Changing a nanobody against an MmcQ/YjbR family protein

The target is an MmcQ/YjbR family DNA-binding protein from Nakamurella leprariae: MHATAARRATELLDVTRSFPFGPDTEAFKVRERIFLMTGRLTGSPILTMKCDPLQGESLRAELAVITPGHHMNKRHWISVAAGPGVTAELIDELVTDAYLLVVGALPRARRPALPDELARLVRRPGS

The starting nanobody, numbered sequentially along its chain, is: QVQLVESGGGLAKPGGSLRLSCVATGTTYRIKAMGWYRQAPGKDRELVAEITIFRPIDYADSVKGRFTISRDDAKNAVYLQMSDLKSEDTAVYYCNILLGGRILPDSSKGNYWGQGTRVTVSS

Predicted starting complex, target first:
Amino acid sequence: MHATAARRATELLDVTRSFPFGPDTEAFKVRERIFLMTGRLTGSPILTMKCDPLQGESLRAELAVITPGHHMNKRHWISVAAGPGVTAELIDELVTDAYLLVVGALPRARRPALPDELARLVRRPGS
Amino acid sequence: QVQLVESGGGLAKPGGSLRLSCVATGTTYRIKAMGWYRQAPGKDRELVAEITIFRPIDYADSVKGRFTISRDDAKNAVYLQMSDLKSEDTAVYYCNILLGGRILPDSSKGNYWGQGTRVTVSS
């Protein structure tokens, strides 16, 4: 679970890694903003990442292992434990979404120079 | 395999209302971007409205204040509420949906178009 999330995060542009909360929690950042953390809850692996509030509600209703983000804003962050329905494809999707949510919230001048296809998702047409 | 089911088109009078629906089936990915485009006879296809989870909703100037795009993430659905319809709104309306996963550079897997639903506004 952690390895899948970290692999996807490092495929994205301008991602940095650090341990701002001690050695047990790794944070992944774009432009100094955290979008993903890999950690443990009671010894078990957990992912915590930024999420659209409506998609977060839908995900939590669908998958019992998805809960509001630990130590983060409960509307804008989710936590994911290992369990049924947590596939590599879902992790790739959620990590990518978390990254784009953070990038889309940056001032335009601070955004990474994304490939055109990703830039389209966060940039208004004609801008 | 992914399928888009469009509905809600038809005939309306000026000042009337219609609600278009587009539902994505055959996928475990969630919708990341969705939009409505329209094409009138003899004209190019144009953007009507686009909603993404990554930025504010965008509307064509010609429909601002009259049309509202919305989403239902549990159903993988997008809707276009059309109000105060005008004859200029007569067109075939196409749903465009970008699904999640490894969004780009694997764009062939994520971008889908509906078959179109006709909207006719006539007095």

Every structure and binding outcome here comes from computation rather than experiment.

Problem: Do the nanobody changes p.Arg30Tyr and p.Ile53His together weaken predicted binding?

Solution: Yes, they do, so the starting design remains the template, the best design so far. Its CDR1 Arg30 lies against target Gln55 and Leu59 and forms a salt bridge with Glu62, while CDR2 Ile53 rests against target Asp52. Tyrosine cannot keep that charge pair, but the mutant has no reliable placement on the target, and either change could be responsible.

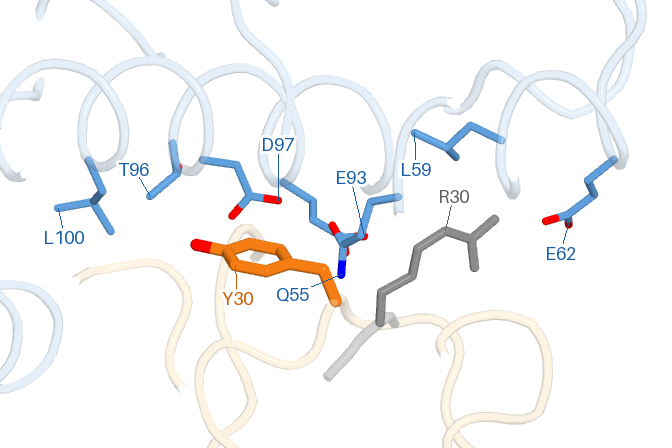
The p.Arg30Tyr change is overlaid on the earlier pose near Gln55, Leu59 and Glu62, with the old side chain gray, the new one orange and target residues blue. Here and below, any dashes link polar atoms that lie close in one sampled model; some don't hold up in repeat predictions, and the text doesn't count them.

Problem: Going by the predictions, would I regret ordering p.Tyr29Val with p.Leu98Ile?

Solution: Probably; predicted binding gets worse. In the template, CDR1 Tyr29 contacts target Glu89 and CDR3 Leu98 contacts target Leu121. Both replacements are hydrophobic and branch close to the backbone. The mutant's position is uncertain, and the old contacts do not tell us which change matters.

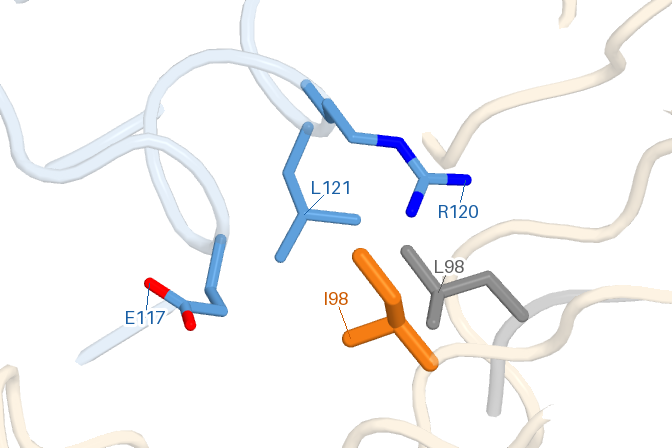
The p.Leu98Ile change is shown with target Glu117, Arg120 and Leu121.

Problem: Do p.Arg30Asn and p.Thr52Leu impair modelled binding to the target?

Solution: Yes, modelled binding is badly impaired, and no dependable pose emerges. Asparagine lacks the reach and charge that Arg30 uses to pair with target Glu62. CDR2 Thr52 only grazes target Leu121, and leucine adds bulk there. Either could contribute.

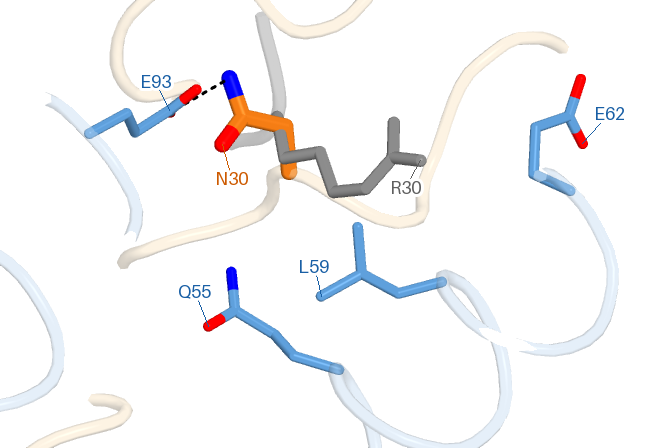
The p.Arg30Asn change is shown with target Gln55, Leu59, Glu62 and Glu93.

Problem: Does p.Phe54Trp weaken predicted binding?

Solution: Yes, it does. CDR2 Phe54 nestles against target Asp97, Leu100, Leu101 and Leu121, a largely hydrophobic patch formed by helices. Tryptophan is also aromatic, yet the mutant cannot be placed with confidence. The larger ring may not fit a space that suits phenylalanine.

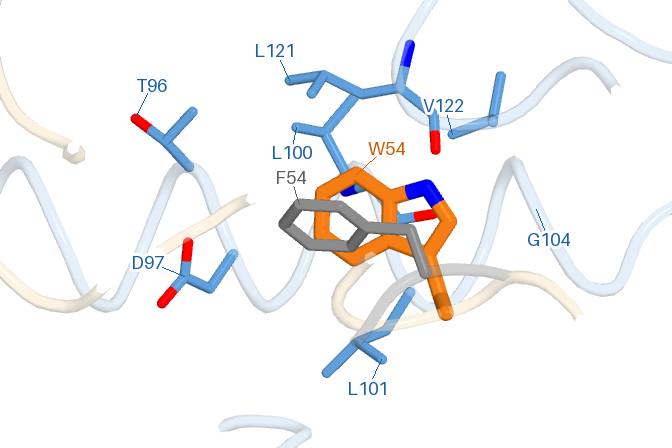
The p.Phe54Trp change is overlaid on the earlier pose among target Asp97, Leu100, Leu101 and Leu121.

Problem: Is p.Ile53Arg something I'd regret ordering, as far as predicted binding goes?

Solution: Probably; the prediction gets much worse. Nanobody Ile53 touches Asp52 in a target loop, so a positive charge might seem a natural partner. However, the mutant finds no trustworthy pose. Compact shape may count for more here than charge pairing.

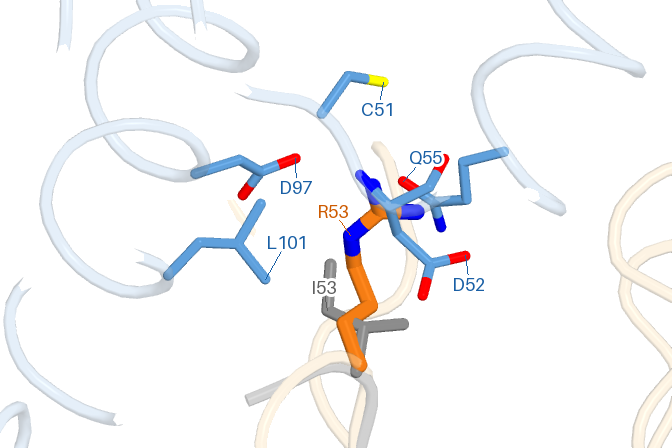
The p.Ile53Arg change is overlaid on the earlier pose near target Asp52, Gln55 and Asp97.

Problem: Does p.Arg55Lys impair computed binding?

Solution: Yes, computed binding is impaired. CDR2 Arg55 lies along target Val122 and Arg123 and hydrogen-bonds to the backbone of Arg123. Lysine keeps the charge, but the mutant's placement is unreliable. Arginine's reach and broad hydrogen-bonding tip are plausibly what this stretch needs.

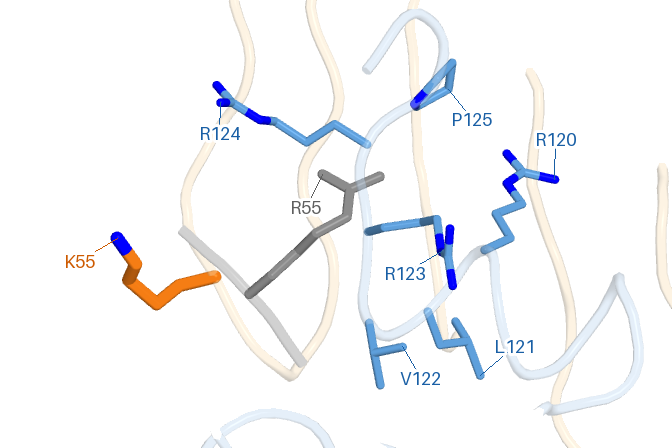
The p.Arg55Lys change is shown beside target Val122, Arg123 and Arg124.

Problem: Do p.Ile53Asn and p.Asn96Asp weaken predicted binding?

Solution: Yes, they do. Asparagine replaces the hydrophobic side chain resting on target Asp52. CDR3 Asn96 brushes target Arg120, which aspartate could in principle attract, but there is no credible pose to show such a pairing. The effects of these changes cannot be separated.

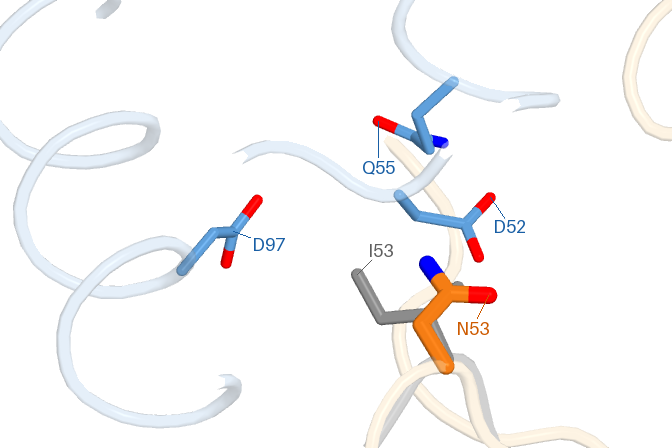
The p.Ile53Asn change is shown with target Asp52, Gln55 and Asp97.

Problem: Would the predictions make me regret ordering p.Ile53Leu with p.Phe54Arg?

Solution: Probably; predicted binding falls sharply, leaving the pose unresolved. Leucine reshapes the contact with target Asp52, while arginine brings a charge to the target leucines that Phe54 covers. Burying that charge is a likely cost, even with target Asp97 nearby, though Leu53 may share the blame.

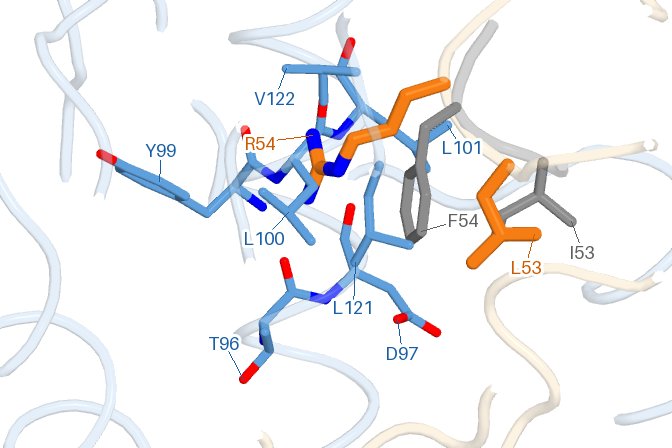
The p.Phe54Arg and p.Ile53Leu changes are overlaid on the earlier pose with target Asp97, Leu100, Leu101 and Leu121.

Problem: Does p.Leu98Gly impair modelled binding?

Solution: Yes, modelled binding is severely impaired, and the mutant has no well-defined position. Glycine removes the side chain that meets target Leu121 and makes the CDR3 backbone more flexible. This suggests that nanobody position 98 needs hydrophobic bulk.

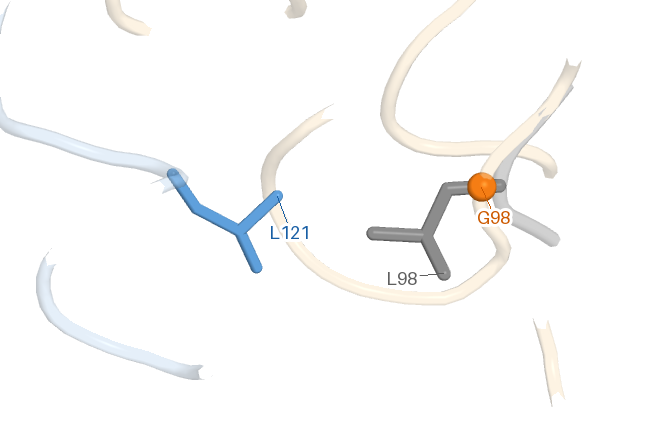
The p.Leu98Gly change is overlaid on the earlier pose beside target Leu121.

Problem: Do p.Ile31Asp and p.Gly101Glu weaken predicted binding?

Solution: Yes, greatly. CDR1 Ile31 makes only glancing contact with target Gln55, as CDR3 Gly101 does with target Glu93 and Thr96. Both changes add negative charge near an acidic face of the target. Repulsion is plausible, but the pose is too uncertain to confirm it.

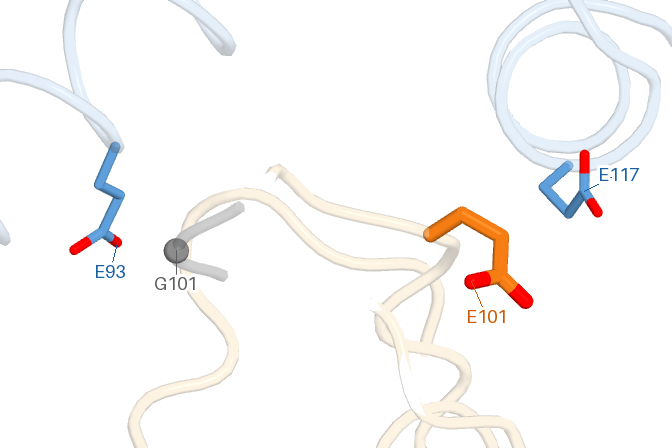
The p.Gly101Glu change is overlaid on the earlier pose with target Glu93 and Glu117.

Problem: Is p.Leu98Ile alone something I'd regret ordering, judging by computed binding?

Solution: No, it improves computed binding, and this mutant becomes the template. Ile98 keeps the contact with target Leu121 and adds one with Arg120. Elsewhere, nanobody Asp58 gains a salt bridge with target Arg124, and nanobody Ile103 meets target Glu117. The different branching seems to seat the nanobody better. The earlier loss with p.Tyr29Val therefore points to Val29, or to that combination.

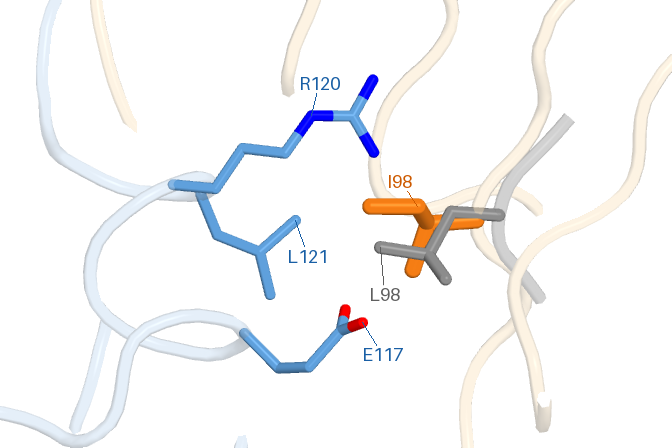
The p.Leu98Ile change is shown beside target Glu117, Arg120 and Leu121.

Problem: Does p.Arg102Gly impair predicted binding?

Solution: No; predicted binding is left about the same, and the template stays. CDR3 Arg102 forms salt bridges with target Glu11 and Asp92 but also sits near the positively charged target Arg8. Glycine makes no lasting contact, so lost attraction and relieved repulsion may roughly cancel. Nanobody Asp73 gains a contact with target Leu54, while Ile103 loses target Glu117.

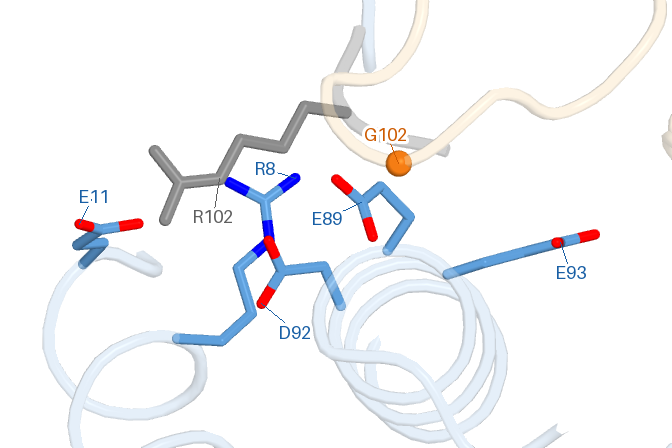
The p.Arg102Gly change is shown with target Arg8, Glu11 and Asp92.

Problem: Do p.Ile98Glu and p.Gly101Arg weaken modelled binding?

Solution: Yes, by a wide margin. Glutamate might pair with target Arg120, and arginine with target Glu93, yet no convincing pose results. Glu98 gives up the hydrophobic match to target Leu121, and Arg101 adds bulk where there was no side chain. Either could outweigh the complementary charges.

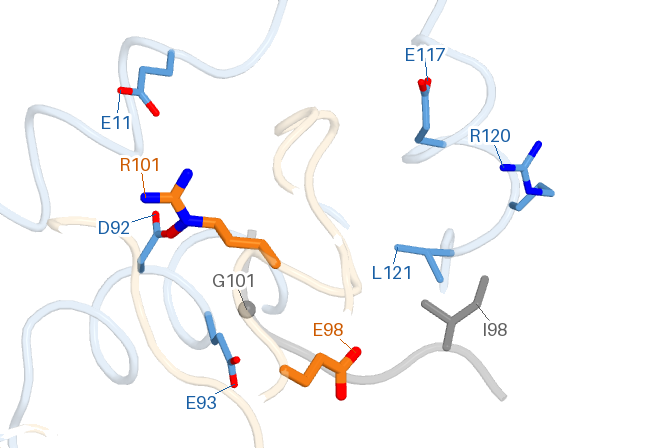
The p.Gly101Arg and p.Ile98Glu changes are shown with target Glu93, Arg120 and Leu121.

Problem: On predicted binding, would I regret ordering p.Lys32Tyr with p.Arg55Gln?

Solution: Probably; predicted binding gets worse. CDR1 Lys32 hydrogen-bonds to target Gln55 and forms salt bridges with Glu93 and Asp97. Tyr32 instead hydrogen-bonds to Asp97 and the Glu93 backbone and touches Leu100 and Leu121. At nanobody position 55, the hydrogen bonds to the target backbone move from Val122 and Arg123 to Arg120 and Val122.

The pose shifts: nanobody Tyr29 and the Arg30 backbone gain hydrogen bonds, but Arg30 leaves target Gln55, Leu59 and Glu62. The new contacts apparently fail to repay the lost ones, salt bridges included.

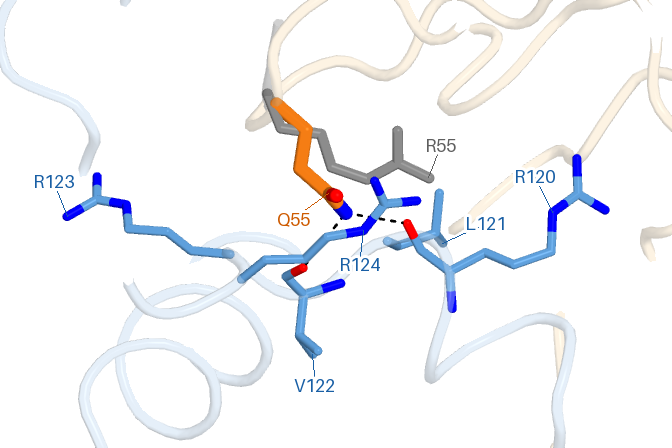
The p.Arg55Gln change is shown along target Arg120 to Arg124, with the old binder overlaid on the new pose.

Problem: Do p.Arg102Gly and p.Asn111Asp together impair computed binding?

Solution: No, they improve computed binding, and both join Ile98 in the template. CDR3 Asn111 only skims target Arg120, whereas Asp111 forms a salt bridge with it. Gly102 gives up arginine's charge interactions and lightly touches target Arg8, Thr96 and Leu118. The nanobody's Arg30 backbone gains a hydrogen bond to target Glu93, while the Asp58 and Ile103 contacts gained with Ile98 disappear. Since p.Arg102Gly alone is about neutral, Asp111 probably supplies the gain, though it is not tested separately.

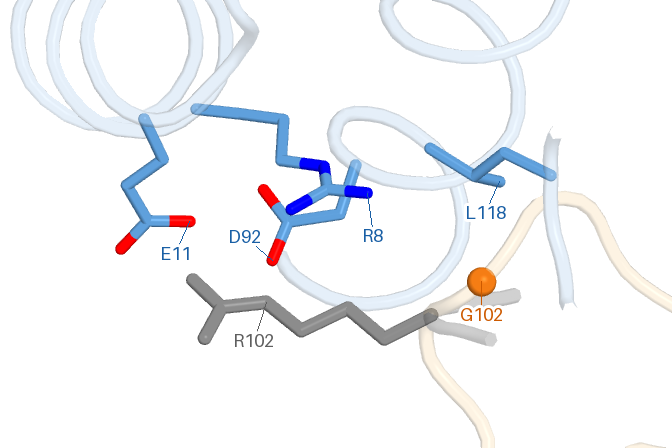
The p.Arg102Gly change is shown with target Arg8, Glu11, Asp92 and Leu118.

Problem: Do p.Lys32Tyr and p.Gly102Leu weaken predicted binding?

Solution: Yes, heavily, and the mutant cannot be reliably positioned. Tyrosine again removes the charge that pairs with target Glu93 and Asp97, while leucine adds bulk near target Arg8, Thr96 and Leu118. Both Tyr32 mutants fare worse, which hints that lysine matters, although each carries another change.

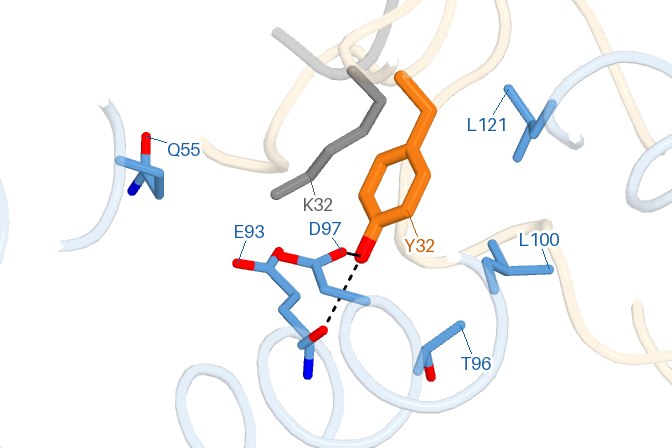
The p.Lys32Tyr change is shown with target Gln55, Glu93, Asp97 and Leu100.

Problem: Is p.Thr28Ile with p.Tyr29Ser something I'd regret ordering, going by modelled binding?

Solution: No, the pair improves modelled binding and is kept. Neither the old nor the new residue at CDR1 position 28 holds a contact, and Ser29 loses tyrosine's faint touch on target Glu89 and Glu93. The pose shifts, with nanobody Arg30 gaining a hydrogen bond to target Gln55 and a contact with Ser58, and framework Tyr37 hydrogen-bonding to target Arg120.

Arg30 loses its salt bridge to target Glu62 and its backbone bond to Glu93, and Lys32 sits less closely against Glu93. The benefit seems indirect, perhaps through loop shape, and cannot be assigned to either change.

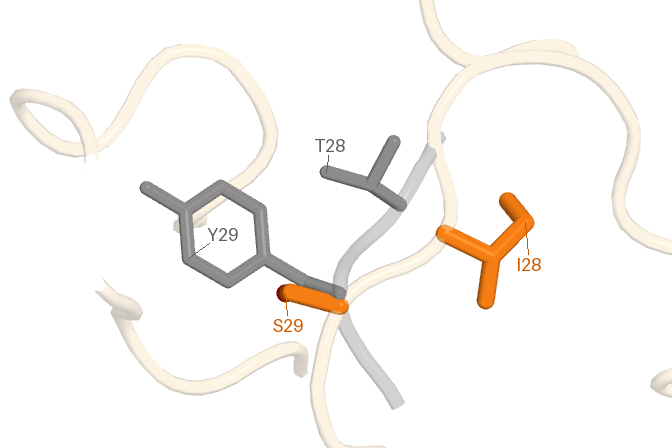
The p.Tyr29Ser and p.Thr28Ile changes are shown with the old binder overlaid on the new pose and no target residue near enough to draw.

The best design overall carries p.Thr28Ile, p.Tyr29Ser, p.Leu98Ile, p.Arg102Gly and p.Asn111Asp. It has a confidently modelled interface and is predicted to bind far better than the start: QVQLVESGGGLAKPGGSLRLSCVATGTISRIKAMGWYRQAPGKDRELVAEITIFRPIDYADSVKGRFTISRDDAKNAVYLQMSDLKSEDTAVYYCNIILGGGILPDSSKGDYWGQGTRVTVSS

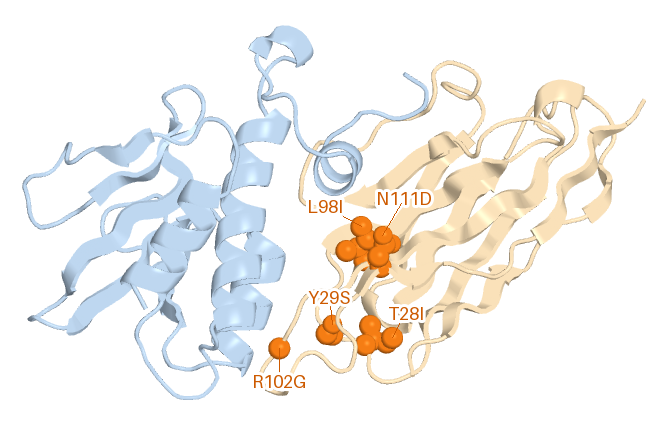
The final complex shows the target in pale blue, the nanobody in pale orange and the changed side chains as orange spheres.

What does this target want from a binder? The predictions favor phenylalanine at nanobody position 54, covering target Leu100, Leu101 and Leu121, with isoleucine at 53 against target Asp52 and Gln55. They favor positive side chains toward the acidic helix: in the final model, nanobody Arg30 pairs with target Glu93, and Lys32 with Glu93 and Asp97.

Toward the target's basic end, they favor nanobody Asp111 paired with target Arg120, supported by hydrogen bonds from Tyr37 and Asn96. Nanobody Asp58 pairs with target Arg124 again, and Arg55 holds the target's Arg123 backbone. Isoleucine is preferred at nanobody position 98, although it is not among the final model's main contacts, while Tyr29 and Arg102 appear dispensable in the combinations kept.

The predictions argue against enlarging nanobody Phe54, swapping Arg55 for lysine, putting arginine at 53 or stripping the side chain from 98. Paired changes suggest, less firmly, keeping Arg30, Lys32 and Gly101, and avoiding charge at hydrophobic contacts even when an opposite charge lies nearby.